# A helical minibinder against a Deinococcus NUDIX protein

## The starting design

The starting design was a 94-residue minibinder that laid two helices against a NUDIX domain-containing protein from Deinococcus. All structures here are models, and every change in binding was computed, not measured.

Target sequence: MRQGAVHATGATVTRRVPRSDRPDKVLIYLVRGDRLLVFQRASGRKVRATLEVPKGGLRPMETAVQAAQRECLEESGLEALSLTPLHVWQFRPEGKKRTQTWQAFWGEAPLETLDAFVHGVTGEGKDHGRHFHFQFVPIEGLVLSPGHDEALQALRQQCTFP

Starting binder: NNMTKEEIEKQIDFLKEKKDIPLNKMESILDRLDDKLKDAIKDVRGSGLSGDEKEEEIDKIYFARMDHNLVINAKFMPPIHELEYQISELEDLL

Folding the sequences together gives this model.
Amino acid sequence: MRQGAVHATGATVTRRVPRSDRPDKVLIYLVRGDRLLVFQRASGRKVRATLEVPKGGLRPMETAVQAAQRECLEESGLEALSLTPLHVWQFRPEGKKRTQTWQAFWGEAPLETLDAFVHGVTGEGKDHGRHFHFQFVPIEGLVLSPGHDEALQALRQQCTFP
Amino acid sequence: NNMTKEEIEKQIDFLKEKKDIPLNKMESILDRLDDKLKDAIKDVRGSGLSGDEKEEEIDKIYFARMDHNLVINAKFMPPIHELEYQISELEDLL
Repeated sequence: MRQGAVHATGATVTRRVPRSDRPDKVLIYLVRGDRLLVFQRASGRKVRATLEVPKGGLRPMETAVQAAQRECLEESGLEALSLTPLHVWQFRPEGKKRTQTWQAFWGEAPLETLDAFVHGVTGEGKDHGRHFHFQFVPIEGLVLSPGHDEALQALRQQCTFP
Repeated sequence: NNMTKEEIEKQIDFLKEKKDIPLNKMESILDRLDDKLKDAIKDVRGSGLSGDEKEEEIDKIYFARMDHNLVINAKFMPPIHELEYQISELEDLL
């Protein structure tokens, strides 16, 4: 039996904007021109239908931007030194009873980043030892994993209004 | 609004049934692609390639699947997301 609803979602996006400066999750949108760095999970599980950006929780005493930089490094191997807040929303992941607050950050990918690459996830999280397959894809028309789409409208505005 | 609770619940059920059509079709395609992916990886692992060459070939297989996922998501997910949004709005009325 395959685990997870890789192809569809029971997840919903709520419209409430939280006032807290400590989101439950941070998400990192790295761009190069009109393309977004996304990944697909590969090892140990059925390949997911939708694509993701790096995401993770905060450690005690971390600010949201510090967590974003750390998660980006752990999950992609990239140093994202210049991240800008992009969007905050509430999202209830499939199978969870509680709504989470998610905060997106965006920045330009480091100049030397390959167009496609594989990264072995580091750190102590559940994804340790997994391999993520990264690729820059056009932002236009892009559909991501549930919840990850919420920041795309804001991101497109950043790319359209230089 | 002018809908009763029962009318809202009935509309939600209708929209869920409507959503299942593209969802089930998409899932059938993805399941077939998952089987092909597993077979392709199995062929590489059973080949005479070196360990490094096997890793490279497996990576190419995953990147090709990623390209298929982009196309499939673009085709099927927008109508599914629209129906999910409509369902969510009705659920908020309950």

Helix 2 made most of the contacts. Its Tyr62, Phe63 and Met66 covered target strands that include Gln40, Val118, His133 and Gln135, while Leu70 and Met77 extended the hydrophobic face toward target Val143. Helix 1 lay along the target loop containing Lys46, Val47 and Ala49. Each mutant was made from the current lead, the best design up to that point, and compared with it.

## Helix 1 and the hydrophobic face of helix 2

The first mutant was Asp34→Val/Leu37→Met/Lys38→Leu. Asp34 had rested against target Lys46 and Leu37 against target Val47, while Lys38 had no stable partner. The modelled interface deteriorated sharply, and the edits were dropped. The binder could no longer be placed reliably. Removing two charges beside a basic target loop may have mattered, but the three effects could not be separated.

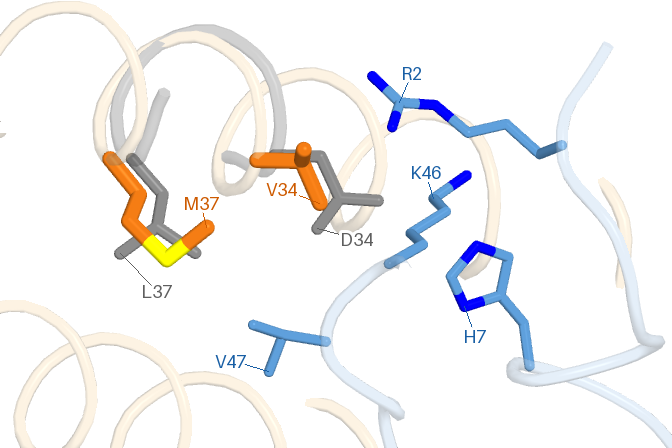
Asp34→Val and Leu37→Met near target Lys46 and Val47, with old side chains gray, new ones orange and target residues blue. Each close-up shows one of several predicted models, with close polar atoms joined by dashes; the text goes by what most predictions agree on, which may be fewer bonds.

Met77→Leu changed a residue that lay on target Val143. This mutant was predicted to bind more tightly and became the current lead. Leucine kept the same partner, and its less flexible side chain may have fitted there at a lower entropic cost. Elsewhere, binder Asp92 gained a salt bridge to target Arg92, and binder Leu37 lost touch with target Val47.

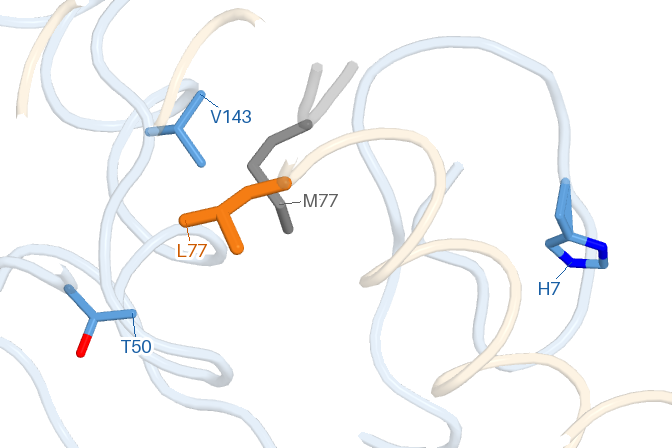
Met77→Leu with target His7, Thr50 and Val143.

Tyr62→Phe removed the hydroxyl from a ring lying against target Ala42, Val47 and His133. The tyrosine had also formed hydrogen bonds to the backbone of target Gly44 and, through its own backbone, to target Gln40. Predicted binding hardly changed, so tyrosine stayed. Phenylalanine kept the packing but neither hydrogen bond. New contacts from binder His81 to target Asp149 and binder Tyr85 to target Ala8 may have offset the loss.

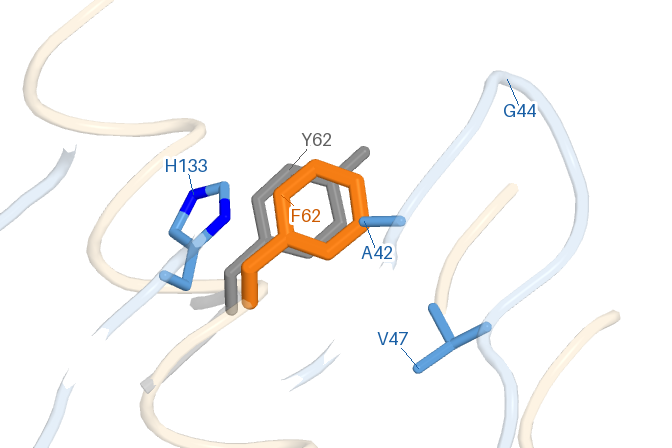
Tyr62→Phe among target Ala42, Gly44, Val47 and His133.

Lys10→Ala shortened a helix 1 residue with no lasting target contact. The modelled interface was about as good as before, and the edit was not kept. Alanine also stayed clear of the target, as suits a position outside the interface, although binder His81 slipped off target Pro146.

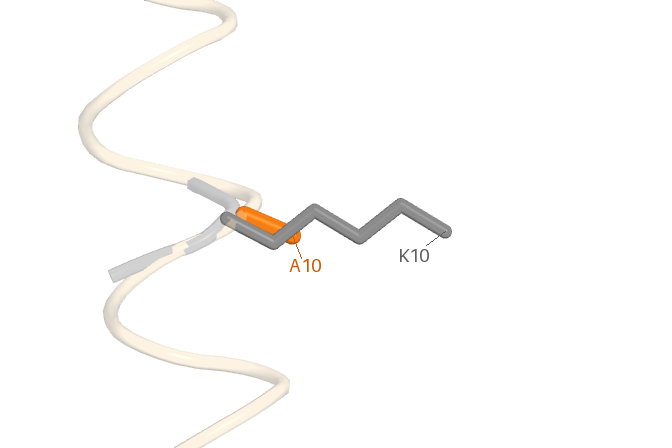
Lys10→Ala, with no target residue near enough to be drawn.

## Along the length of helix 2

In Lys38→Tyr/Leu77→His/Glu82→Tyr, the old lysine had touched target Arg45, the leucine had touched target Val143, and the glutamate had no regular partner. Binding was predicted to be much weaker, and the current lead stood. Tyr38 still met target Arg45, His77 reached target Thr50 as well as Val143, and Tyr82 found nothing. A polar histidine may have suited the valine poorly, though it was not tested alone.

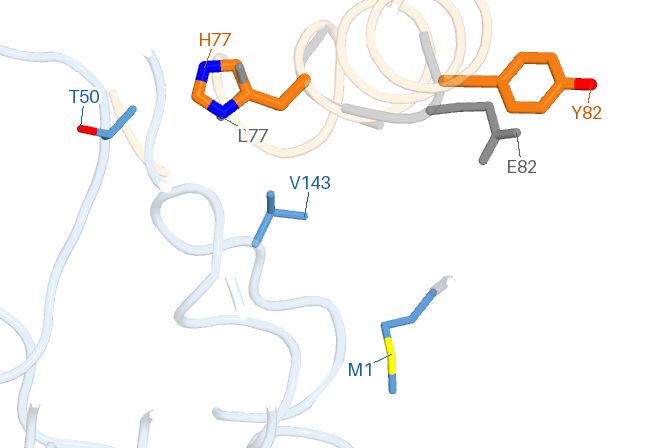
Leu77→His and Glu82→Tyr, shown with target Met1, Thr50 and Val143.

Asp59→Glu/Asn69→Gly/Asp92→Glu altered three contacts. Asp59 had leaned on target Val118, Asn69 had hydrogen-bonded to target Gln40 and touched Ala49, and Asp92 had paired with target Arg92. The modelled interface deteriorated severely, and the mutant was set aside. No dependable binding arrangement emerged. Glycine removes the hydrogen-bonding side chain and tends to destabilize helices, but the longer acids may also have contributed.

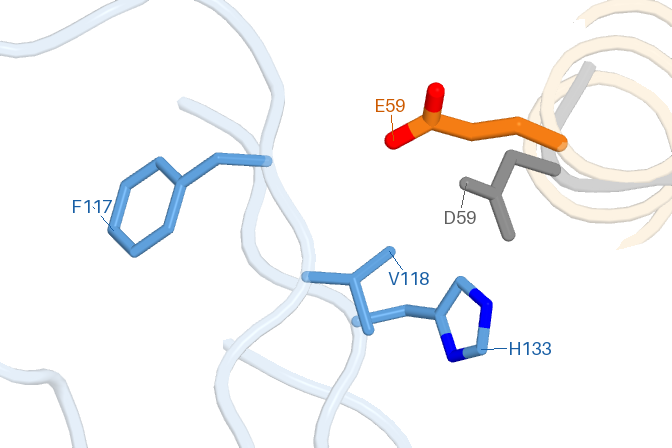
Asp59→Glu beside target Phe117, Val118 and His133.

Next came Asp34→Trp/Phe63→Val/Tyr85→Asp. Asp34 had adjoined target Lys46, Phe63 had covered target Ala116, Phe117, Val118 and His133, and Tyr85 had no consistent contact. The mutant was predicted to bind far more weakly and was discarded. Its position on the target was uncertain. Valine probably could not span the surface that the ring had covered, although the other edits may share the blame.

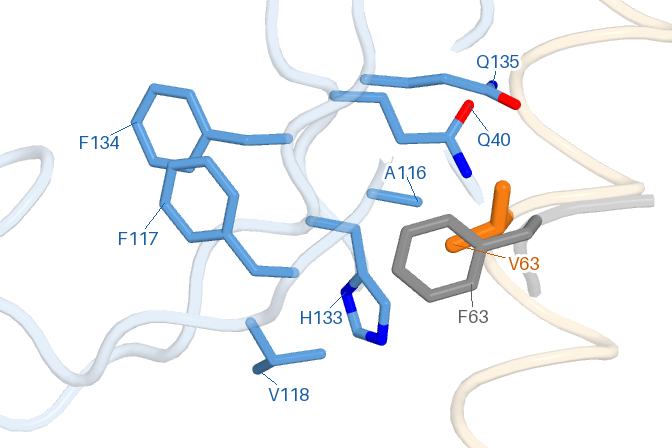
Phe63→Val facing target Ala116, Phe117, Val118, His133 and Gln135.

## Charged sites and the ring at position 62

Arg45→Glu/Asn69→Asp/His81→Lys changed the charge at three sites. Binder Arg45 had sat near the like charge of target Arg45, Asn69 had met target Gln40 and Ala49, and His81 had rested on target Pro146. The modelled interface improved, and all three edits entered the current lead. Glu45 formed a salt bridge with target Arg45, and Asp69 kept both of the asparagine's partners. Lys81 paired with target Asp149 and hydrogen-bonded to the backbone of target Leu144. The binder also shifted, costing Tyr62 its backbone hydrogen bond to target Gln40. Better charge matching was a plausible cause, but this mutant could not show which edit mattered.

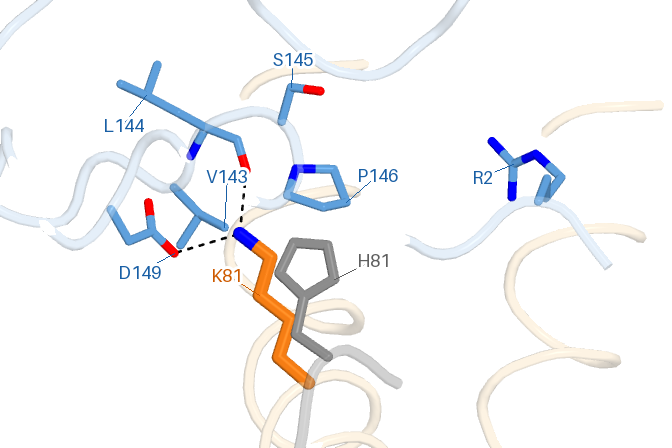
His81→Lys with target Leu144, Pro146 and Asp149.

Tyr62→Phe was then tried in this background, where the tyrosine touched target Ala42, Val47 and His133 without any hydrogen bond. Tighter binding was predicted, and phenylalanine was carried forward. The ring kept all three partners. Binder Leu37 regained target Val47, Lys42 reached target Arg45, and the Phe63 backbone bonded to target Gln135, while binder Met66 and Asp67 each lost a contact. The hydroxyl had a partner in the earlier test and now had none, which may explain why removing it helped only here.

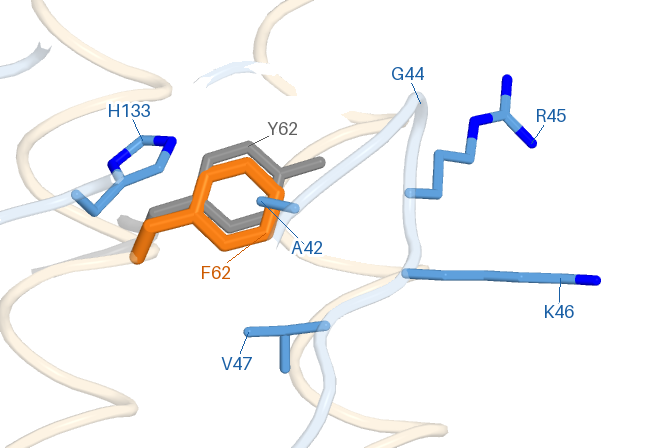
Tyr62→Phe with target Ala42, Lys46, Val47 and His133.

Glu55→Ile replaced a helix 2 residue that did not steadily engage the target. There was no appreciable change in predicted binding, and glutamate was retained. Isoleucine found no partner either, so its hydrophobic surface apparently went unused. Binder Phe63 lost its contacts with target Gln135 at no evident cost.

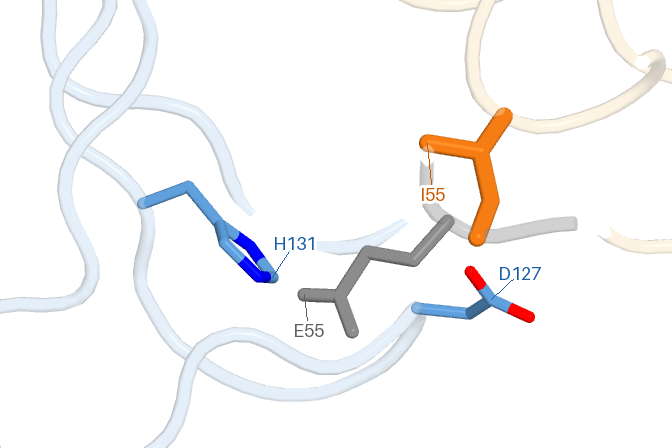
Glu55→Ile with target Asp127 and His131.

## The Val47 loop and the middle of the interface

Leu37→Tyr enlarged a side chain that had been resting on target Val47. The modelled interface deteriorated greatly, so leucine remained. Tyrosine made no stable target contact and the binder shifted, gaining hydrogen bonds to target His133 and Gln135 from Asp59 and Asp67 but losing the one from Phe63. An earlier lead had done without the Val47 contact, so the ring's bulk was a likelier cause than that loss alone.

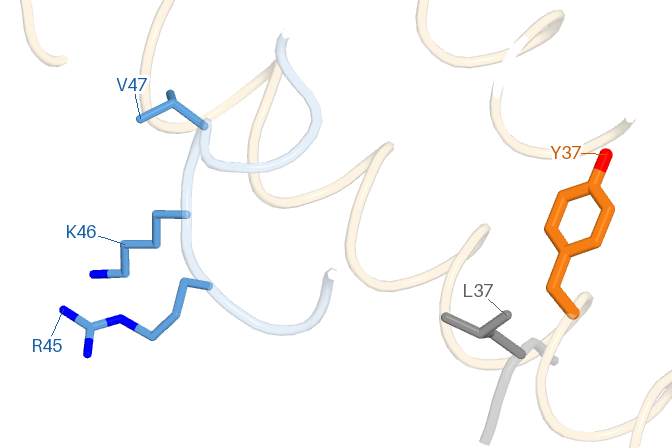
Leu37→Tyr beside target Arg45, Lys46 and Val47.

Leu37→Gly/Arg65→Gly/Leu77→Ile changed two residues that touched target Val47 and one that touched target Val143. Predicted binding fell steeply, and none of the edits was kept. The model gave no trustworthy placement. Two glycines would strip away packing and could loosen both helices, so the result said little about isoleucine itself.

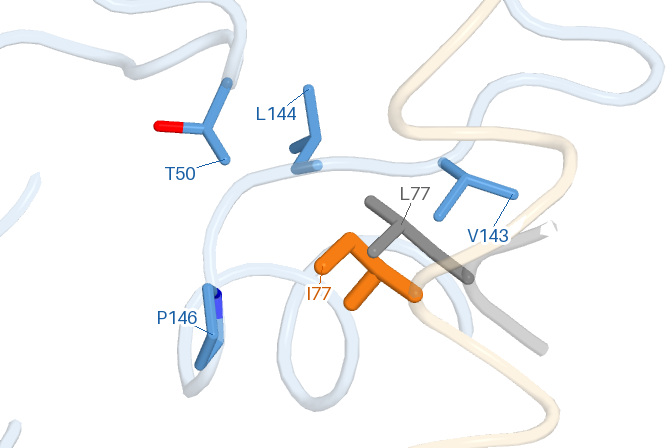
Leu77→Ile near target Thr50, Val143, Leu144 and Pro146.

In Asp67→Pro/Leu70→Val/Glu84→Asn, the aspartate had only grazed target Gln135, the leucine had contacted target Leu51 and Val137, and the glutamate had no fixed partner. This combination was predicted to bind more tightly and took over as the current lead. Pro67 made no stable contact, and Val70 kept only target Leu51. Asn84 hydrogen-bonded to the backbone of target Thr9 and touched Gly10. Binder Leu23 and Met26 also reached target Val6, and Met66 recovered target Val38. These gains may have outweighed the usual cost of proline in a helix, but no single edit could be credited.

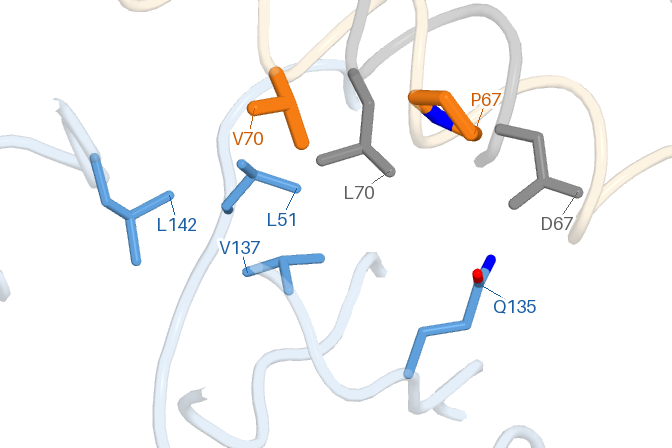
Leu70→Val and Asp67→Pro with target Leu51, Gln135, Val137 and Leu142.

Leu23→Gln/Lys38→Asp/Val70→Ser replaced residues that had lain on target Val6 and Thr9, on Arg45, and on Leu51, respectively. The modelled interface deteriorated drastically, leaving the current lead in place. The binder adopted a different orientation, with Gln23 at target His128 and Arg130, Asp38 brushing target Arg98, and Ser70 unpartnered. Making two hydrophobic contacts polar may have undone the original fit, though the charge reversal could also have mattered.

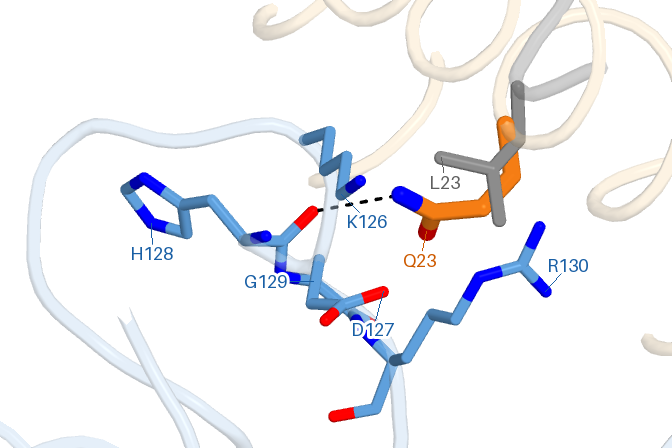
Leu23→Gln with target Asp127, His128 and Arg130.

## Acidic side chains on both helices

Asp31→Glu lengthened a residue that by then had no persistent target contact. Predicted binding was essentially unchanged, and aspartate stayed. Glutamate only just reached target Arg2, probably too marginal a contact to count.

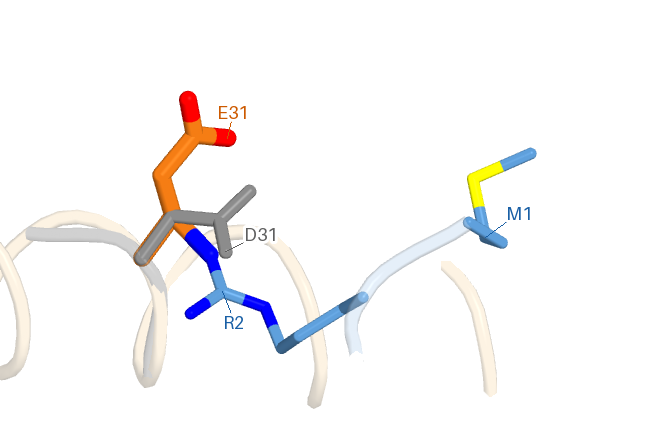
Asp31→Glu near target Met1 and Arg2.

Asp69→Glu added a methylene to a side chain that hydrogen-bonded to target Gln40 and touched Ala49. The mutant was predicted to bind more weakly and was not adopted. The hydrogen bond survived, but the Ala49 contact went. Binder Lys38 and Lys42 also left target Arg45, and Phe63 stopped packing against target Gln135, although Val70 gained target Val137. The site appeared to suit the shorter reach shared by aspartate and asparagine.

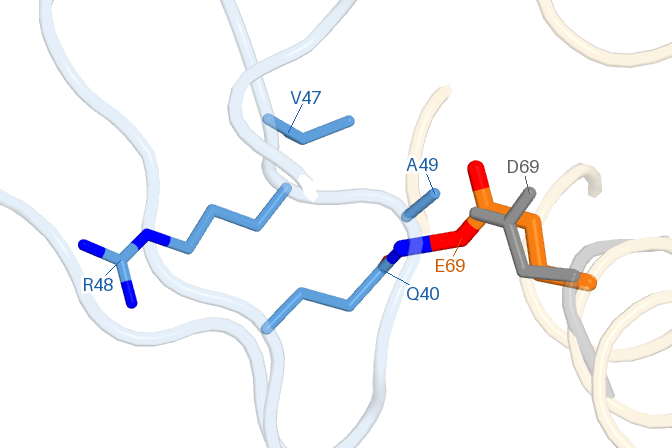
Asp69→Glu with target Gln40, Val47, Arg48 and Ala49.

Glu45→Arg restored the original residue where glutamate had formed a salt bridge with target Arg45. The modelled interface neither improved nor deteriorated noticeably, and glutamate was kept. The two arginines were close again, and binder Lys42 lost its packing against the target's arginine. This salt bridge therefore seemed to contribute little, suggesting that the earlier gain owed more to Asp69, Lys81 or both.

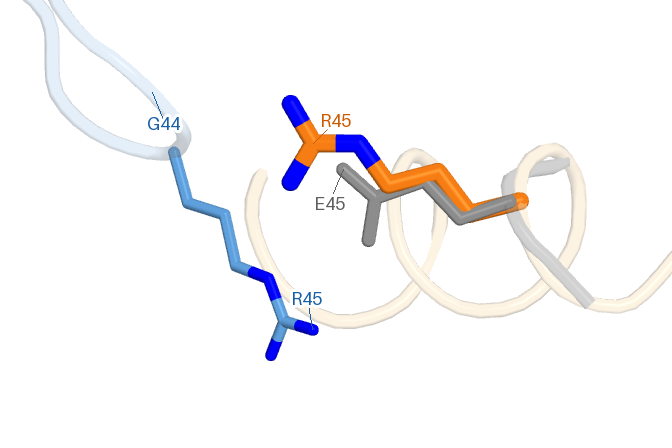
Glu45→Arg beside target Gly44 and Arg45.

## What the target wants from a binder

The best design overall carried Arg45→Glu/Tyr62→Phe/Asp67→Pro/Asn69→Asp/Leu70→Val/Met77→Leu/His81→Lys/Glu84→Asn. It was predicted to bind far more tightly than the starting design, with a confidently modelled interface.

Final binder: NNMTKEEIEKQIDFLKEKKDIPLNKMESILDRLDDKLKDAIKDVEGSGLSGDEKEEEIDKIFFARMPHDVVINAKFLPPIKELNYQISELEDLL

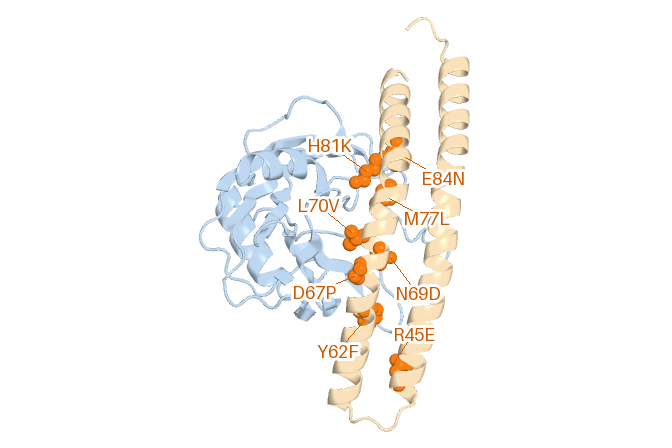
The final complex, with the target pale blue, the binder pale orange and the side chains that differ from the start as orange spheres.

The predictions favor a hydrophobic face on helix 2. Binder Phe62 lay against target Ala42, Val47 and His133, Phe63 covered target Ala116 to Val118, and Met66 spanned target Val38 to Gln40 and Leu51. Aliphatic residues at binder positions 70 and 77 met target Leu51 and Val143. Single edits supported leucine over methionine at 77, and phenylalanine at 62 once the tyrosine hydroxyl had no partner.

Around that face, the models favor a short hydrogen-bonding side chain at binder position 69 for target Gln40. Lys81 at target Asp149, Asn84 at the target Thr9 backbone and Leu23 on target Val6 also featured, though none was tested alone. The edits at binder positions 10, 31, 45 and 55 made little predicted difference on their own.

The clearest things to avoid are tyrosine at binder position 37 and glutamate at 69. Combined edits also cautioned, less directly, against glycine in the contacting helices, a small residue at 63, and polar residues at 23, 70 or 77.